Interviewer: Which surface of the target, an IrrE N-terminal-like domain-containing protein, does this nanobody cover?

Designer: A patch of strands and loops, with a little helix. The structures and binding changes are all computed from modelled interfaces rather than measured.

Interviewer: The target sequence is: MNCSNISKCANNLIKTYETNNPFKVAEYLGIDLRYKKLQNLKGFYTYILRNRYIVINDNIDEISARVVCAHEIGHDRFHRGLGINMFQDKLCVSLKTSTPEIQANYFAAEFLISDNNFFELASEKCTYDQIASLLGVHTELAMIKAQILNSRGYKLNVPFVPQANFLGKI

The starting nanobody is: EVQLVESGGGLVQPGRSLTLSCAASGFAVSRDIMGWYRQAPGKQRELVAAIKGSGIEYADSVKGRFTISRDNAKNSIYLQMNSLRPEDTALYYCARLHLSDEDAEIVWGQGTQVTVSS

The predicted pose of the binder on its target:
């Protein structure tokens, strides 16, 4: 999967629907978005019999719900043909390979975090924890955003590469 | 308790056929989305076939070779796999997707191995 295609898709959705609110974009895309009790998952995506479902665990915090929703929209855009158990798989894949979970996290980072907002907070010397708090995302997602920016030629300090499955368990 | 039990996997030569069975308990297979999924080593689980009511869907890679069916009296679904190829080698899972106004649930069976090699 070409990473620039993921960025273009996220930006096009924001442009088309004039929001980066993933709950609204899921609605506008016609995805059946539900909040249900889930035992061991923060959420899942499935496409089956031409129906598109995002299910978000109703027992997680608002930040997690936003990030999970954006992550699952990424699966709707790029991974419709993959099985339901993508969200249960432990993605012990090398960061050298582009897995669907890595791609969905890439999408979520691009969708939820604008370049301008990230740079504005970085120029104020905010830590990744502070950037994540102010933008309503996980610290891991802010680090993924920085890695995306570095792939475009910036030189941001990224201490660790987050695990692709950080959304997979409660 | 909802349970799904797959059977019918095995080692077969290319071009041969197998039938997979999935016996369900704790719900009626006629009311939910039921499906067959497969996972090859090092690959992600993918949809093979799904059934709800009269609606049936197949993955493009198996269309024309595989047939999903349902037997409401035995509360079971089946996957008839014809003209098997080495790339069909995978662990095959039966799955139930339950979506109601009140809850959502995915249930997987334990899987049955299909190996196609000469």
């Amino acid at each position: 999967m070409n990473c620039s295609n993921i960025s273009k898709c996220a930006n096009n959705l924001i442009k088309t629907y004039e929001t980066n609110n993933p709950f609204k974009v899921a609605e506008y895309l016609g995805i059946d978005l539900r909040y249900k009790k889930l035992q061991n998952l923060k959420g899942f995506y499935t496409y089956i019999l031409r129906n598109r479902y995002i299910v978000i665990n109703d027992n997680i915090d608002e930040i997690s719900a936003r990030v999970v929703c954006a992550h699952e929209i990424g699966h709707d855009r790029f991974h419709r043909g993959l099985g339901i158990n993508m969200f249960q798989d432990k993605l012990c894949v090398s960061l050298k390979t582009s897995t669907p979970e890595i791609q969905a996290n890439y999408f979520a980072a691009e969708f939820l975090i604008s370049d301008n907002n990230f740079f504005e907070l970085a120029s104020e010397k905010c830590t990744y924890d502070q950037i994540a708090s102010l933008l309503g995302v996980h610290t891991e997602l802010a680090m993924i955003k920085a890695q995306i920016l570095n792939s475009r030629g910036y030189k941001l300090n990224v201490p660790f590469v987050p695990q692709a499955n950080f959304l997979g368990k409660i | 308790e909802v349970q799904l039990v797959e059977s019918g996997g095995g080692l077969v030569q290319p071009g041969r056929s197998l039938t997979l069975s999935c016996a369900a308990s704790g719900f009626a297979v006629s009311r939910d989305i039921m499906g067959w999924y497969r996972q090859a080593p090092g690959k992600q689980r993918e949809l093979v076939a799904a059934i709800k009511g009269s609606g049936i869907e197949y993955a493009d890679s198996v269309k024309g070779r595989f047939t999903i069916s349902r037997d409401n009296a035995k509360n079971s679904i089946y996957l008839q796999m014809n003209s098997l190829r080495p790339e069909d080698t995978a662990l095959y899972y039966c799955a139930r997707l339950h979506l109601s106004d009140e809850d959502a649930e995915i249930v997987w069976g334990q899987g049955t191995q299909v190996t196609v090699s000469s």

Numbering runs sequentially along each chain rather than by an antibody scheme. Each candidate carries binder substitutions and is compared with the reference, the best design so far. What does Ile106→Glu in CDR3 do?

Designer: It is predicted to bind more weakly. A hydrophobic side chain becomes charged, but neither this candidate nor the start can be placed reliably on the target, so contacts offer no explanation.

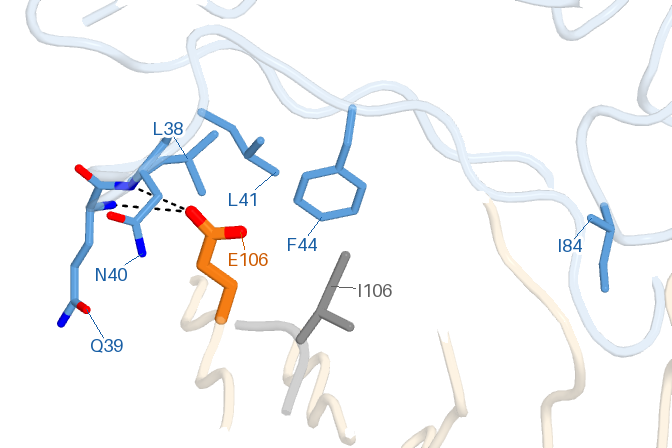
Ile106→Glu, with the old side chain gray, the new one orange, and target residues including Leu41, Phe44 and Ile84 blue. Only one of the repeated predictions is pictured each time, with dashes for its possible hydrogen bonds; the text counts only contacts that most of the models share.

Interviewer: And Lys52→Tyr in CDR2 with Leu99→Trp in CDR3?

Designer: Predicted affinity falls. Two large aromatics arrive together and the pose remains uncertain, so neither can be singled out.

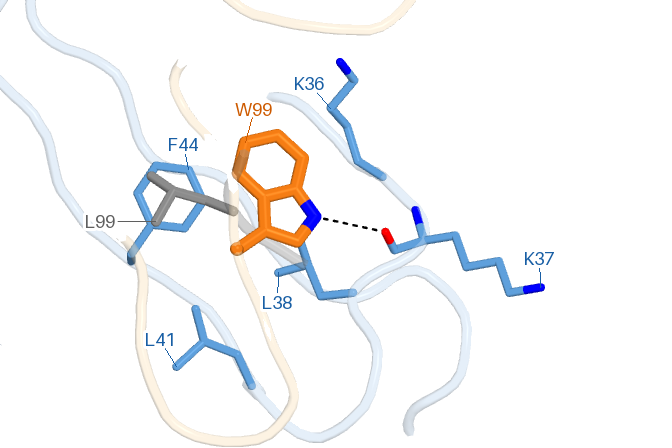
Leu99→Trp with target Lys36, Leu38 and Phe44, the old binder overlaid on the new pose.

Interviewer: What about Ile56→Met in CDR2?

Designer: It is predicted to be tolerated, with essentially no change. One hydrophobic side chain replaces another, the placement stays unclear, and the start remains the reference.

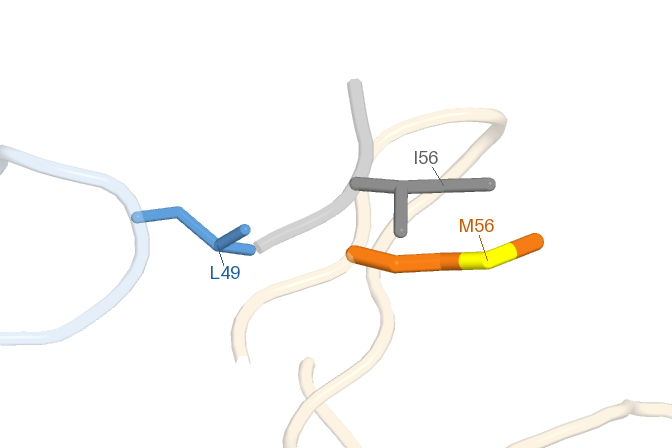
Ile56→Met with target Leu49.

Interviewer: Leu99→Tyr with Ile106→Pro?

Designer: A predicted loss. CDR3 acquires an aromatic ring and a backbone constraint, but there is no dependable structure to interpret.

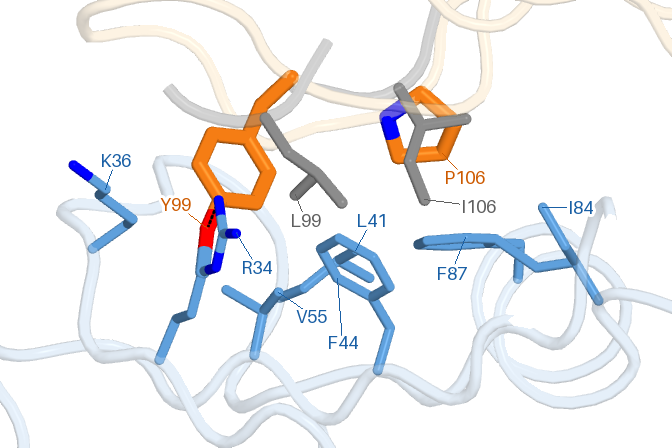
Leu99→Tyr and Ile106→Pro with target Lys36, Phe44 and Ile84.

Interviewer: How does Asp103→Gln in CDR3 fare?

Designer: The predicted effect is negative. It removes a negative charge, though without a settled pose no partner can be assigned.

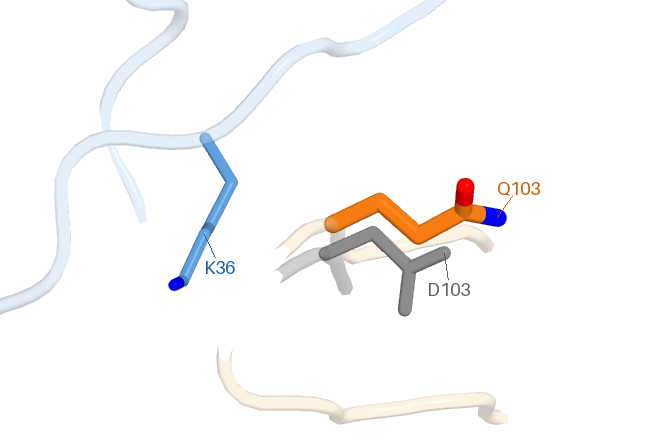
Asp103→Gln with target Lys36.

Interviewer: And Ser100→Pro in the same loop?

Designer: It is predicted to be damaging. Proline restricts the backbone and removes its amide hydrogen, which may matter, but the binding mode is unresolved.

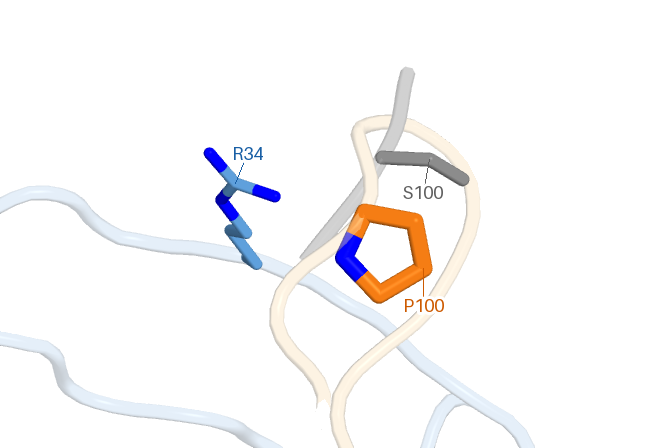
Ser100→Pro with target Arg34.

Interviewer: Gly55→Gln in CDR2 with Leu97→Tyr in CDR3?

Designer: This candidate is predicted to bind more weakly. Both positions gain bulk, and no reliable contacts distinguish their effects.

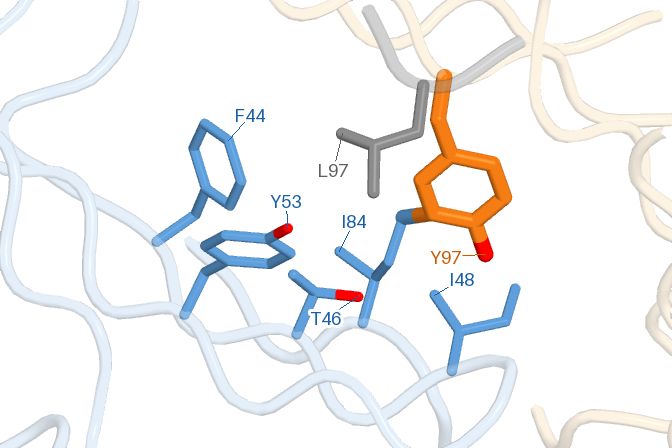
Leu97→Tyr with target Phe44, Thr46 and Ile48.

Interviewer: What about Leu97→Trp with Ala104→Arg?

Designer: Predicted affinity falls. Both CDR3 side chains grow and one becomes positive, but the pose is too doubtful to say why that hurts.

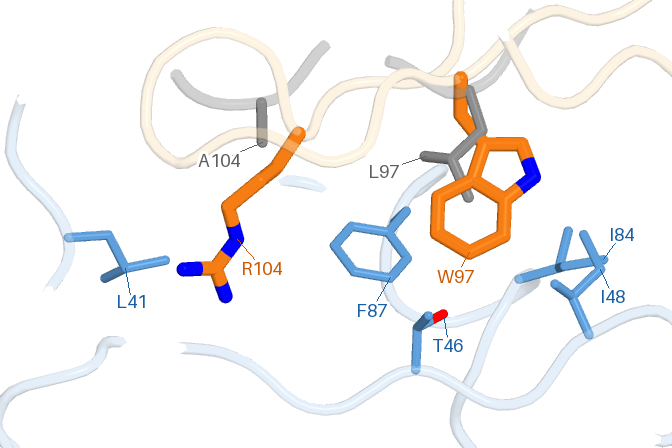
Leu97→Trp and Ala104→Arg with target Leu41, Ile48 and Ile84, the old binder overlaid on the new pose.

Interviewer: Glu57→Ile in CDR2 with Asp103→Gln?

Designer: A predicted loss, again without a trustworthy placement. Two acidic groups disappear. Asp103→Gln is unfavorable alone, so the isoleucine need not be responsible.

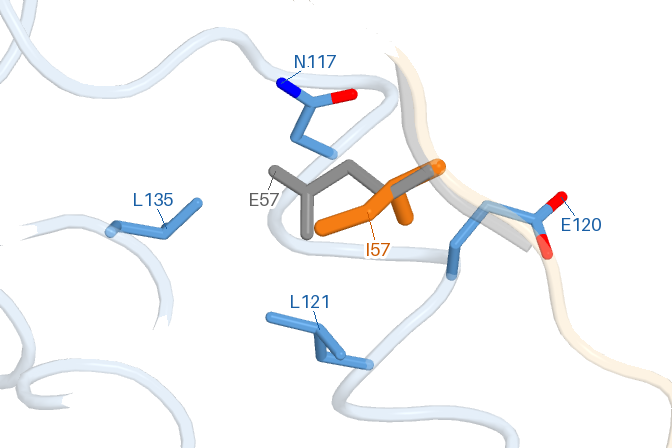
Glu57→Ile with target Glu120, Leu121 and Leu135, the old binder overlaid on the new pose.

Interviewer: What does Ser100→Gly do?

Designer: It is predicted to bind far more tightly and replaces the start as the reference. A well-defined pose appears, with the backbone of binder Gly100 hydrogen-bonding to target Lys36, on a strand. Glycine may permit a loop shape that serine and proline both disfavor.

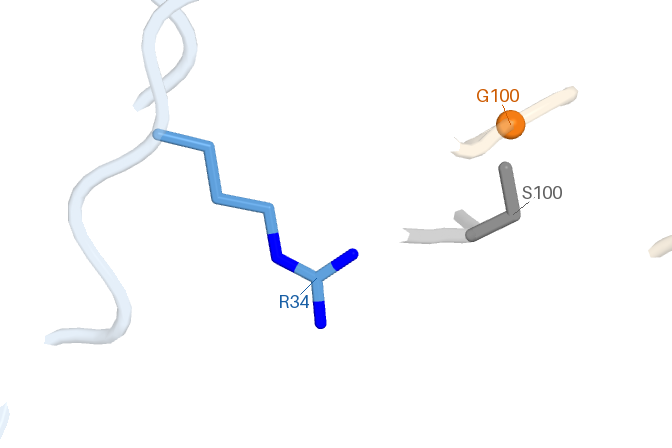
Ser100→Gly with target Arg34.

Interviewer: And Ala50→Ser with Lys52→Thr, both in CDR2?

Designer: A large predicted loss. In the reference, binder Ala50 rests against target Ile48, while binder Lys52 only grazes target Leu49. With both changed, the pose becomes unreliable. A hydroxyl may suit that hydrophobic patch poorly, but the threonine could equally be responsible.

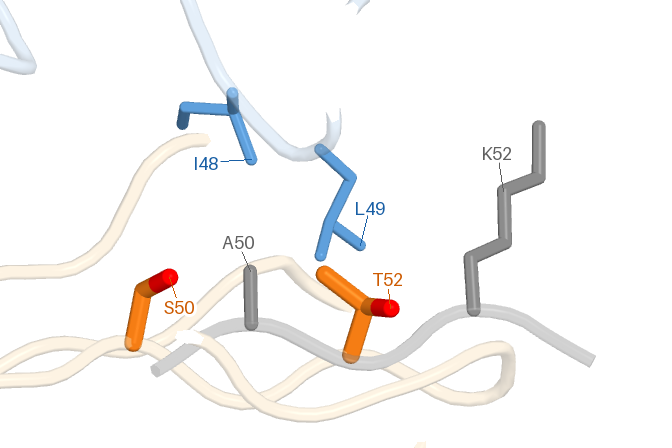
Ala50→Ser and Lys52→Thr with target Ile48 and Leu49.

Interviewer: What about Glu57→Ser with Leu97→Thr?

Designer: Predicted affinity rises, and both carry forward. Binder Ser57 still lies against target Leu49 but lacks glutamate's hydrogen bond to that residue's backbone. Binder Thr97 gives up leucine's packing against target Phe44 and just brushes target Thr46, Ile48 and Ile84.

Elsewhere, binder Leu99 now meets target Phe44, and the binder's framework Leu47 gains a backbone hydrogen bond with target Leu82 and contact with target Gly83. Binder Leu47 and Ala50 lose their packing against target Ile48, as does binder Ile33 against target Leu49. The gain may come from this resettling, and neither substitution alone can be credited.

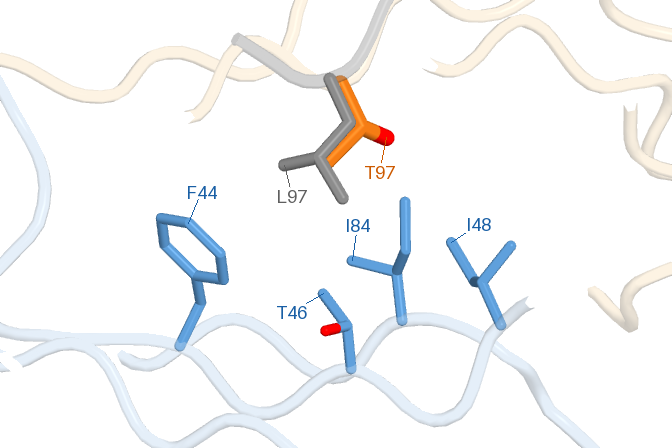
Leu97→Thr with target Phe44, Thr46, Ile48 and Ile84.

Interviewer: Ser57→Glu with Ile106→Val?

Designer: The predicted effect is negative. Binder Glu57 recovers its bond to the backbone of target Leu49, and valine touches target Phe44, Ile84 and Met86 just as isoleucine does. Binder Leu47, however, loses its contacts with target Leu82 and Gly83, which may contribute.

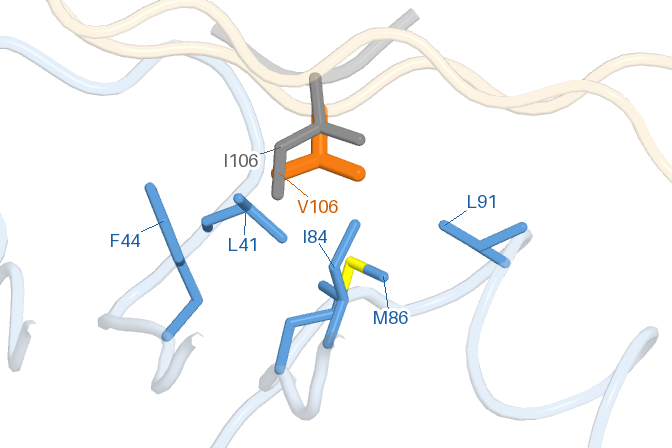
Ile106→Val with target Phe44, Ile84 and Met86.

Interviewer: How does Ala104→Ser fare?

Designer: It is predicted to be severely damaging. Binder Ala104 nestles against target Lys36 and Phe44 and makes a backbone-to-backbone hydrogen bond with target Lys37. With serine, no convincing pose remains. This spot probably suits a methyl group and cannot satisfy a hydroxyl.

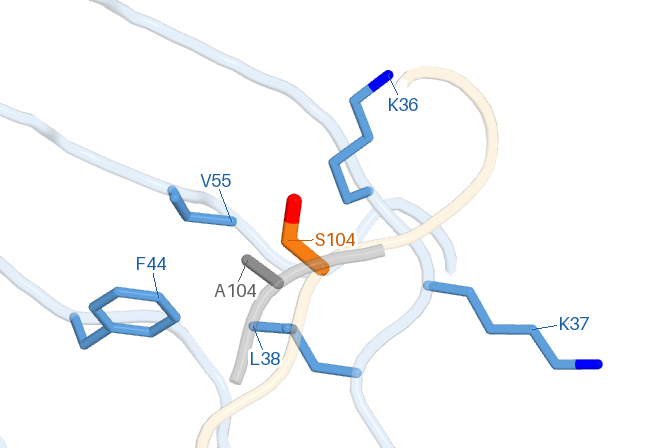
Ala104→Ser with target Lys36, Lys37 and Phe44.

Interviewer: And Lys52→Thr with Leu99→Ile?

Designer: Predicted affinity falls sharply, and the placement becomes uncertain. Binder Leu99 fits against target Phe44 and Tyr53, and isoleucine's branching nearer the backbone may spoil that fit. Binder Lys52 hardly reaches target Leu49, yet Lys52→Thr features in two large losses, so it cannot be cleared.

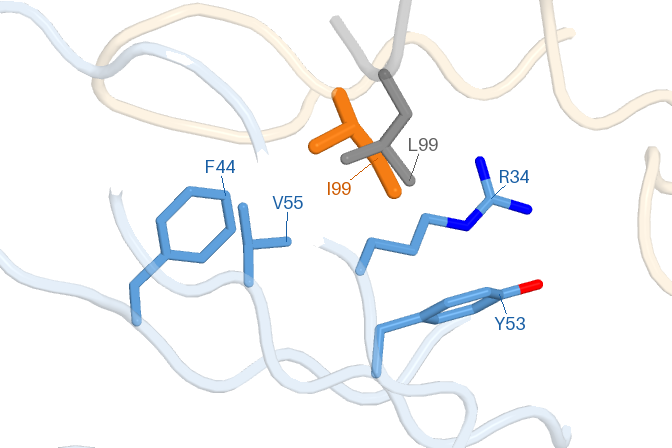
Leu99→Ile with target Phe44, Tyr53 and Val55.

Interviewer: What about Gly55→Asp with Ser57→Glu?

Designer: The pair is predicted to be advantageous, and this candidate becomes the reference. Where glycine only skims target Leu49, binder Asp55 forms a salt bridge with target Arg50. Binder Glu57 keeps the packing against target Leu49 and restores the hydrogen bond to its backbone.

Binder Ile33 also regains target Leu49, and binder Arg45 gains packing and a backbone hydrogen bond with target Gly83. Meanwhile binder Tyr37 loses target Ile84, and binder Leu47 loses target Leu82 and Gly83, so those contacts seem dispensable. The salt bridge is a plausible source of the gain, though no candidate isolates it.

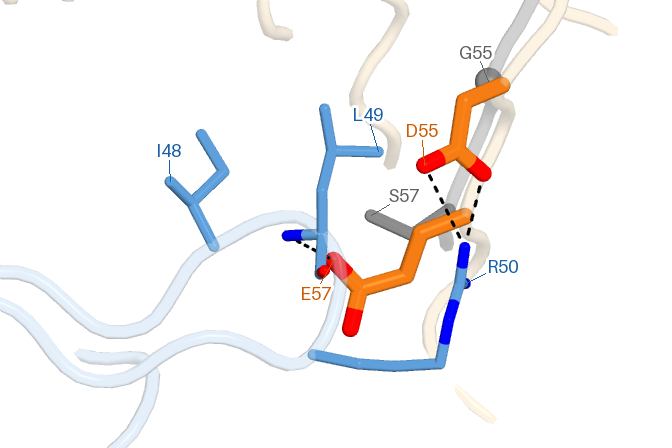
Gly55→Asp and Ser57→Glu with target Ile48, Leu49 and Arg50.

Interviewer: And Glu102→Tyr in CDR3?

Designer: It is predicted to bind more weakly. Both residues make the same backbone hydrogen bond with target Lys37, so the contacts do not explain it. Losing a negative charge near target lysines might play a part.

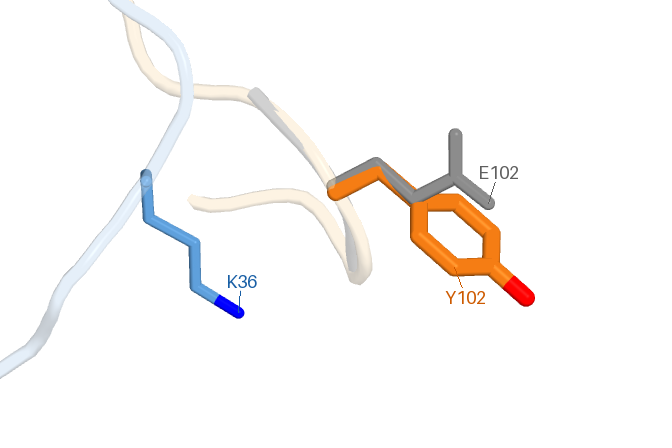
Glu102→Tyr with target Lys36.

Interviewer: Which design ranks highest overall?

Designer: The one carrying Gly55→Asp, Leu97→Thr and Ser100→Gly, with Glu57 as in the start. Its interface is modelled with confidence, and it is predicted to bind far more tightly than the starting nanobody.

Its sequence is: EVQLVESGGGLVQPGRSLTLSCAASGFAVSRDIMGWYRQAPGKQRELVAAIKGSDIEYADSVKGRFTISRDNAKNSIYLQMNSLRPEDTALYYCARTHLGDEDAEIVWGQGTQVTVSS

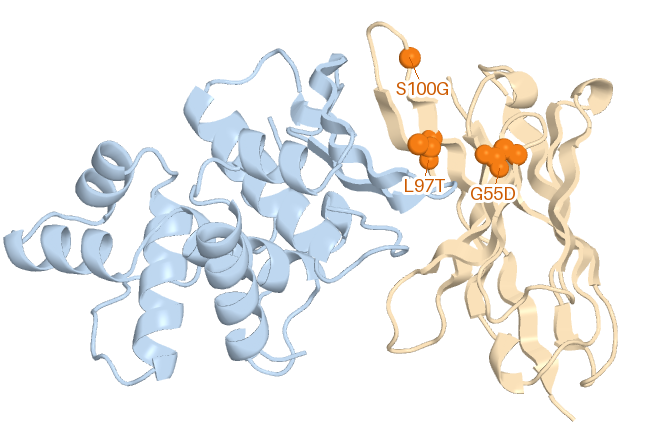
The whole final complex, with the target pale blue, the binder pale orange and side chains that differ from the start as orange spheres.

Interviewer: What does this target want from a binder?

Designer: The predictions favor a CDR3 whose backbone hydrogen-bonds to target Lys36 and Lys37 through binder positions 100, 101, 102 and 104. Glycine at 100 and alanine at 104 have the clearest support. Hydrophobic side chains surround target Phe44: binder Leu99, Ala104 and Ile106. At binder position 97, the modest threonine is favored, though only as part of a pair.

In CDR2, they favor binder Ala50 against target Ile48 and Leu49, joined by Ile33 from CDR1, with acidic Asp55 facing target Arg50 and binder Glu57 reaching the backbone of target Leu49. The binder's framework contributes too, with Tyr37, Gln44, Arg45, Leu47 and Trp108 covering the target loop from Gly81 to Gly83.

In the binder, the predictions argue against serine or proline at 100, tyrosine at 102, glutamine at 103, serine at 104 and glutamate at 106. Aromatics at 97 or 99, isoleucine at 99, serine at 50 and threonine at 52 also look unpromising, but that evidence comes only from paired substitutions.